User: The target is a transferase family hexapeptide repeat protein from Bogoriellaceae, possibly just one domain of it.

Target: MRRKKNYIEFDDDNGVTRRYYRHPNGGGLVEASATVDPEAYVSPNAYIDPGARVHARAVIGAGAWIDRDAQIGPGARIGDRAHVGASAIVSPRAVIGKRATIGAQARIGERVEVIADDVVPEGFTIEVQDGDNPARSVRQRVGADASRAA

Starting minibinder: MTEEEKIEDVQQEIVKQKLRLMEQFKKEGVSKELYDELFDILNESEEKEDLDEMLDLAEEAMDFVKENELSSKIVSYVQNIIDEIEEKIAQ

Co-folded model of the target and the binder:
């Protein structure tokens, strides 16, 4: 009986080896330096990249890509095939639609809904402006973060 | 090597090349639409339990990358998948 490796290796463009392990809750791939809460669900064919943080009860859809150092808040839902860019912050209970792109260092406010296929530009902040309607998708630039890290 | 073990080796190779493709698409700024279409084909290939079906889909992925004139590096990553499947079929 042969032994199967429990990780998959990939050399990034800086020559650093990444190792991805299957997350027990959902089977998606999580790079060794990422922090994913055991109660978060990471679908198959989803990828959690180096340094990313995925908090409790978050749901990561099939084919979603959580890029390096991104943060997914508690209870947030990331749609299938969505891309959350490097160092982006998705606040608690936010909903990111299928195939949406959240640009690097963008900030998605609590309970904001980003519609399917939408593109939130790099560095943009999206907040609910007039209240507490979580089903309403609100897209409004509040400010750019000029201090983003490389 | 059992047929199941061959299929598992191919599946692991597909995942490895998908990771490389993700990084390369980002570097080259390839559109998300092309990314999603290619990965739909590769994910379907990965899900098969038959080497010949996996090869047919890997060849479809190669046709897709060539038809859309994607870079030689992207072509080479898909070729690695085809090479692995063909190696397992020949065993």
């Amino acid at each position: 009986m042969r032994r199967k490796k429990n990780y998959i290796e990939f050399d990034d463009d800086n020559g650093v080896t990444r190792r991805y392990y299957r997350h027990p809750n959902g089977g998606g791939l999580v790079e060794a330096s990422a922090t994913v809460d055991p109660e978060a669900y990471v679908s198959p064919n989803a990828y959690i990249d180096p340094g990313a943080r995925v908090h409790a009860r978050a749901v990561i859809g099939a084919g979603a890509w959580i890029d390096r150092d991104a943060q997914i808040g508690p209870g947030a839902r990331i749609g299938d095939r969505a891309h959350v860019g490097a160092s982006a912050i998705v606040s608690p209970r936010a909903v990111i639609g299928k195939r949406a792109t959240i640009g690097a260092q963008a900030r998605i406010g609590e309970r904001v809904e980003v519609i399917a296929d939408d593109v939130v530009p790099e560095g943009f902040t999206i907040e609910v402006q007039d209240g507490d309607n979580p089903a309403r998708s609100v897209r409004q630039r509040v400010g750019a973060d000029a201090s983003r890290a490389a | 090597m059992t047929e199941e073990e061959k299929i598992e080796d191919v599946q692991q190779e597909i995942v490895k090349q998908k990771l490389r493709l993700m990084e390369q698409f980002k570097k080259e700024g390839v559109s998300k639409e092309l990314y999603d279409e290619l990965f739909d084909i590769l994910n379907e290939s990965e899900e098969k339990e038959d080497l010949d079906e996996m090869l047919d889909l890997a060849e479809e992925a190669m046709d897709f990358v060539k038809e859309n004139e994607l870079s030689s590096k992207i072509v080479s990553y898909v070729q690695n998948i085809i090479d692995e499947i063909e190696e397992k079929i020949a065993q």

How does the binder sit?

Advisor: All structures and binding effects here are computed predictions, not measurements. Helix 1 lays V15, L19 and M22 across the target's strands, covering I8, F10, Y20, Y47 and W65. Binder E23, K26 and, on helix 2, D40 form salt bridges with target R18, D67 and R81, respectively.

User: What does a step with L19I, E23T and K32E do?

Advisor: The modelled interface deteriorates sharply. Binder I19 keeps leucine's aromatic neighbours, and E32 trades target R81 and R99 for H83 and T101. The shorter T23 reaches neither target F10 nor R18, a plausible cost.

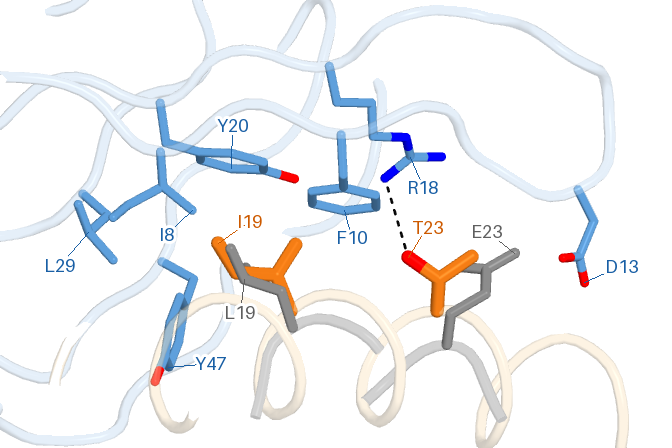
L19I and E23T near target F10, R18 and Y20, with old side chains gray, new ones orange and target residues blue. Only one of the repeated predictions is pictured each time, with dashes for its possible hydrogen bonds; the discussion ignores those that don't recur across predictions.

User: And E8D, K16N and K32W?

Advisor: This ranks far worse. Binder D8 gains a salt bridge to target K4, N16 remains peripheral, and W32 exchanges a hydrogen bond to target R81's backbone for one to T101. These contacts don't explain the drop.

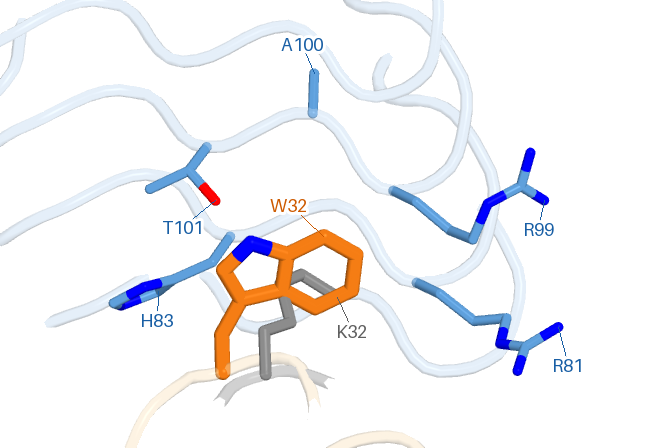
K32W beside target R81, R99 and T101.

User: What about K16E, L19F and N43A?

Advisor: They are predicted to be strongly deleterious. Binder E16 settles against target I8, F19 adds target L29, and A43 draws back from target N45. A rigid ring may fit position 19 poorly, but no mutation is isolated.

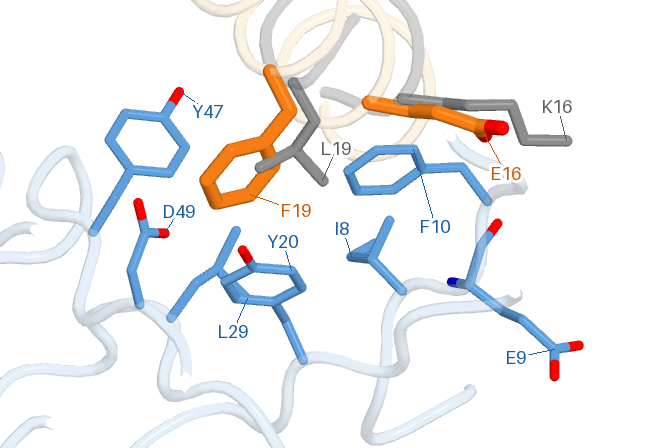
L19F and K16E near target I8, F10, Y20 and Y47.

User: Q12R, V15T and Y35M?

Advisor: The modelled interface improves, and this becomes the baseline. Where Q12 rested on target K4, R12 hydrogen-bonds to the backbone of target K5 and Y7, as suits arginine's long reach and multiple donors. Binder T15 still meets target I8, and position 35 still only grazes target W65. The new bonds may help, though credit belongs to the trio.

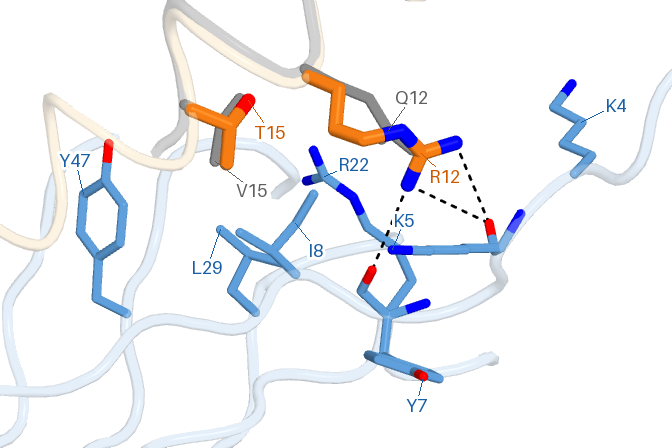
Q12R and V15T beside target K5, Y7 and I8.

User: How do M1I, E5A and K26Y compare with that?

Advisor: They rank much worse. Binder positions 1 and 5 both let go of target R2. Y26 moves from target W65 to H83 and, being uncharged, cannot keep lysine's salt bridge to D67.

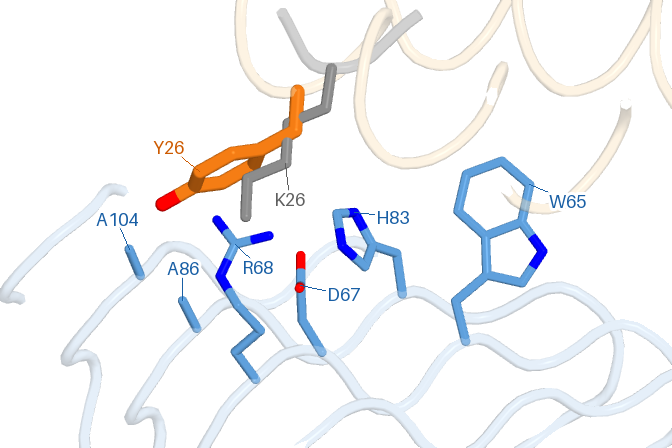
K26Y near target W65, D67 and H83.

User: R12A, N43V and K73Q?

Advisor: The predicted effect is heavily deleterious. Alanine cannot make R12's hydrogen bonds to the target backbone, and Q73 gives up a salt bridge to target D13. Closer contact between V43 and target N45 apparently doesn't compensate.

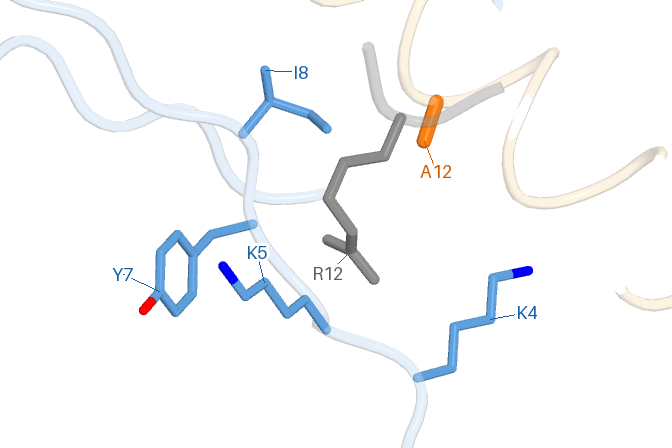
R12A beside target K5, Y7 and I8.

User: What happens with E5A, K27L and D40N?

Advisor: The modelled interface deteriorates markedly. Three charges disappear: A5 leaves target R2, L27 loses the salt bridge to target D13, and N40 holds target R81 by only a hydrogen bond. Binder D9 also parts from R2, so lost charge pairing is a reasonable suspect.

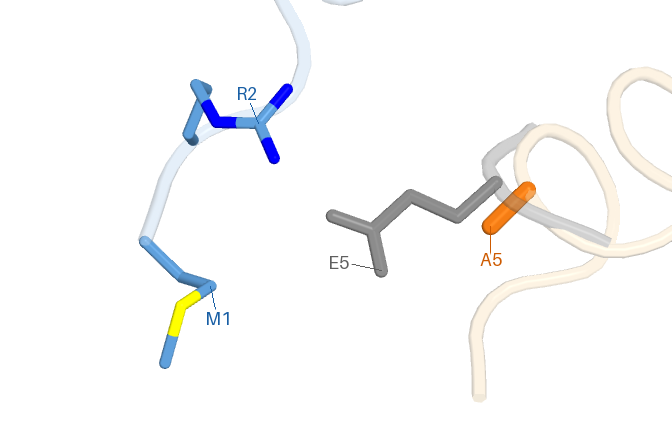
E5A near target M1 and R2.

User: E5Y, L19M and N43T?

Advisor: These rank well below the baseline. Binder Y5 shifts from target R2 to M1, and T43 stays marginal. M19 keeps leucine's partners and adds target L29, while binder K16 slips off target I8. The contacts offer no clear cause for so large a fall.

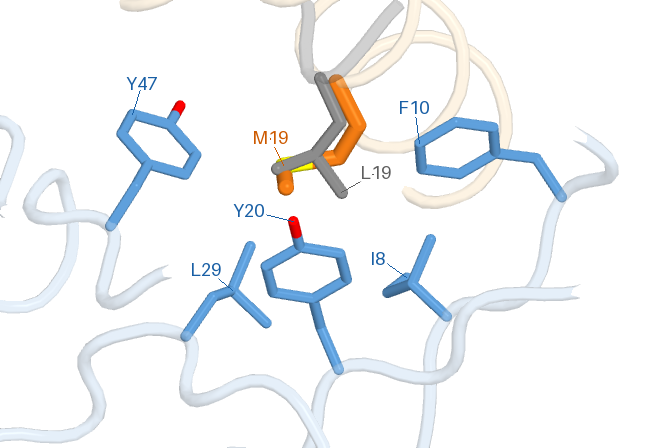
L19M among target F10, Y20, L29 and Y47.

User: And E5I, D9Y and F39Y?

Advisor: This step ranks worse. Binder Y39 leans more closely on target Y47, but I5 and Y9 both lose target R2. Removing two acids beside the target's basic N-terminus may outweigh the aromatic contact.

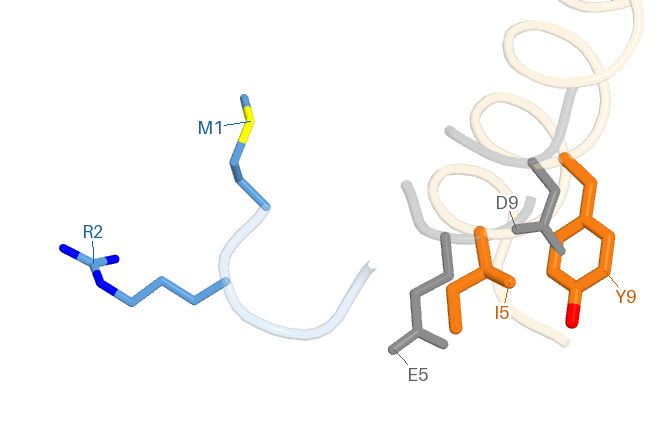
E5I and D9Y near target M1 and R2.

User: E5K, K16A and D36V?

Advisor: A large deterioration is predicted. Binder K5 abandons target R2, and A16 lacks the long chain that lay across target I8 and F10. Binder V36 gains contact with target R81 and E46 pairs with target R22, but binder D9 and R12 each lose a polar link.

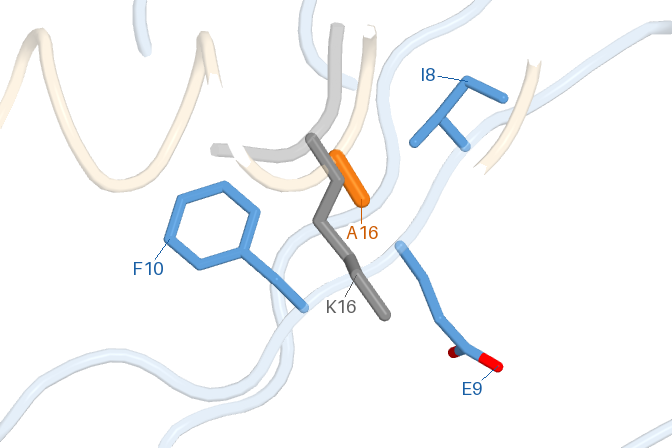
K16A beside target I8, E9 and F10.

User: What about M22R, E23F and K32W?

Advisor: They are predicted to be beneficial and carry forward into the baseline. Binder R22 keeps methionine's contacts with target Y47 and W65 and adds a salt bridge to D49. E23 paired with target R18 but sat near the acids D49 and D67; F23 removes that likely repulsion and lies against target F10, R18 and Y20. Binder K26 now pairs with D49 too.

W32 leaves lysine's partners for target W65 and H83, and binder M35 joins it on W65. K32W also appeared in a poorly ranked step, facing elsewhere, so its value may depend on its neighbours.

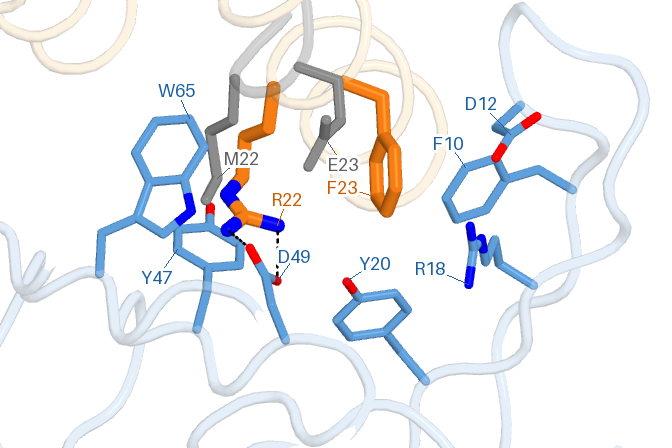
E23F and M22R near target F10, Y20, D49 and W65.

User: From there, F23Y, K26Q and E46Q?

Advisor: The prediction is neutral, so the baseline stays. Binder Y23 keeps the ring contacts and adds a hydrogen bond to target Y20. Q26 replaces two salt bridges with a hydrogen bond to target D67 and contact with W65, while Q46 drops only faint contacts. Gains and losses may cancel.

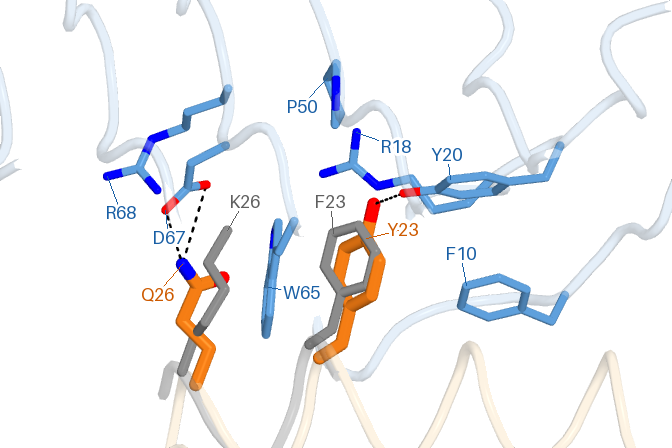
F23Y and K26Q near target Y20, W65 and D67.

User: R20Y, R22Q and F23A?

Advisor: The design ranks far worse. It cannot be placed reliably on the target, so its contacts are unknown. The mutations remove the charge that paired with target D49 and replace two side chains touching target F10, which could undermine the centre of the interface.

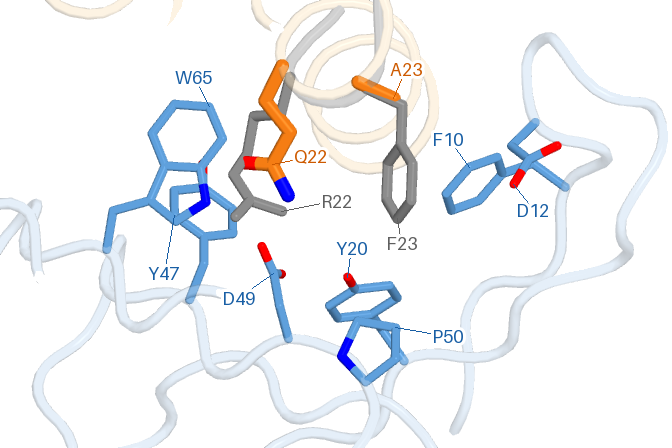
R22Q and F23A, overlaid on the baseline's pose, near target F10, Y20 and D49.

User: R12Q, T15I and F23Y?

Advisor: These rank about level with the baseline and aren't kept. Binder Q12 loses the backbone hydrogen bonds, I15 touches target I8 instead of L29, and Y23 again hydrogen-bonds to target Y20. Arginine at 12 therefore seems dispensable in this combination.

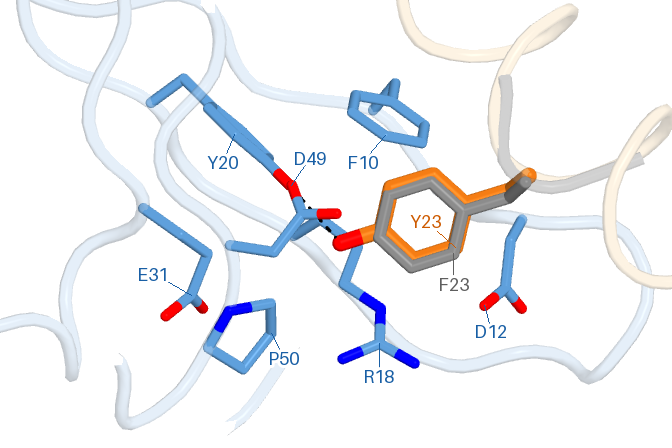
F23Y beside target F10, R18 and Y20.

User: What if R22M, W32K and M35Y restore three starting residues?

Advisor: The modelled interface deteriorates. Binder M22 still covers target Y47 and W65 but cannot pair with D49. K32 returns to target R81 and R99, and Y35 only skims target Y47, so both leave W65. This supports the three baseline residues as a group.

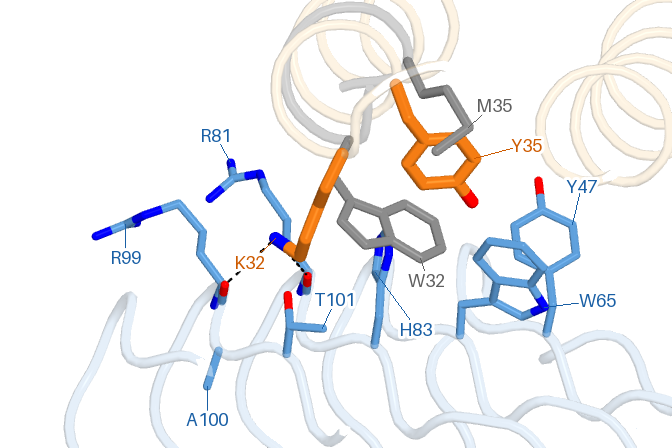
W32K and M35Y near target Y47, W65, R81 and R99.

User: K26N, W32T and D36H?

Advisor: They are predicted to be deleterious. Binder N26 touches target W65 but forfeits both salt bridges, and the small T32 loses W65 and hardly reaches target H83. H36 gains a hydrogen bond to target R81's backbone, seemingly too little in return.

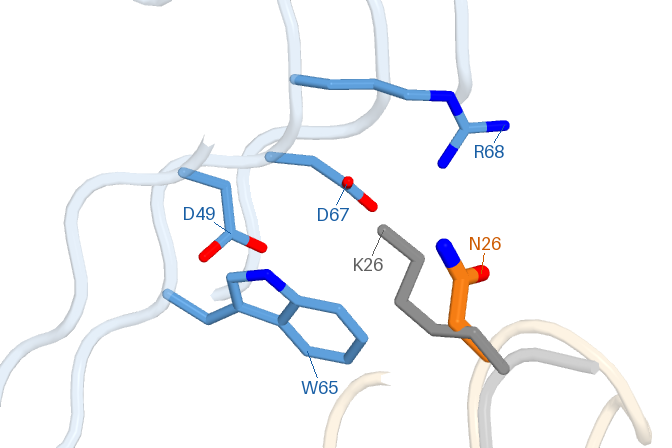
K26N near target D49, W65 and D67.

User: R12E, F23V and N43P?

Advisor: This ranks worse. Binder E12 swaps its backbone bonds for a salt bridge to target K5. V23 loses the ring's contacts, and binder K26 separates from target D49. P43 loses a faint contact with target N45, and proline may also disturb helix 2.

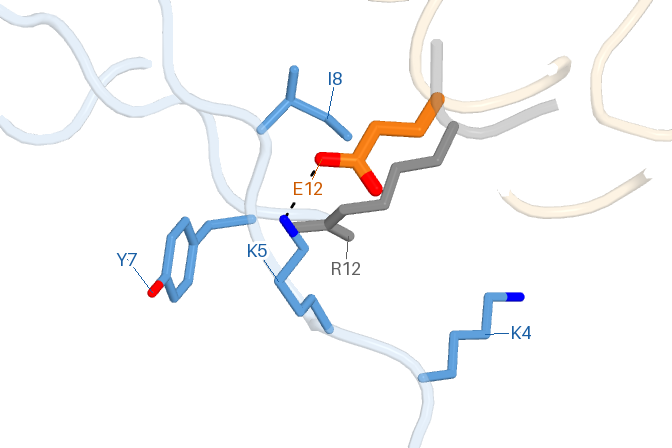
R12E beside target K4, K5 and Y7.

User: Which design comes out best, and what does this target want?

Advisor: The best carries Q12R, V15T, M22R, E23F, K32W and Y35M. It ranks far better than the start, with a confidently predicted interface.

Final design: MTEEEKIEDVQREITKQKLRLRFQFKKEGVSWELMDELFDILNESEEKEDLDEMLDLAEEAMDFVKENELSSKIVSYVQNIIDEIEEKIAQ

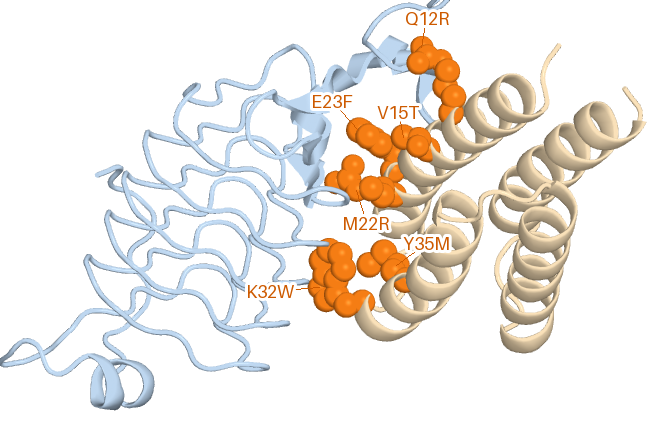
The final complex, with the target pale blue, the binder pale orange and side chains that differ from the start as orange spheres.

The predictions favor a hydrophobic centre on helix 1, with leucine at 19 and phenylalanine or tyrosine at 23 covering target F10 and Y20. Long, basic side chains at 22 and 26 suit target D49 and D67, though glutamine at 26 is tolerated in one combination. On helix 2, W32 and M35 cover target W65, F39 meets target Y47, and D40 pairs with target R81. Around the edge, binder K16 lies over target I8 and F10, K73 pairs with target D13, and arginine or glutamine can serve at 12.

The predictions disfavor small side chains at 23, replacing L19 or K16, and removing the acids at 5 and 9 near the target's basic N-terminus. Because every step combines mutations, each of these preferences remains an inference.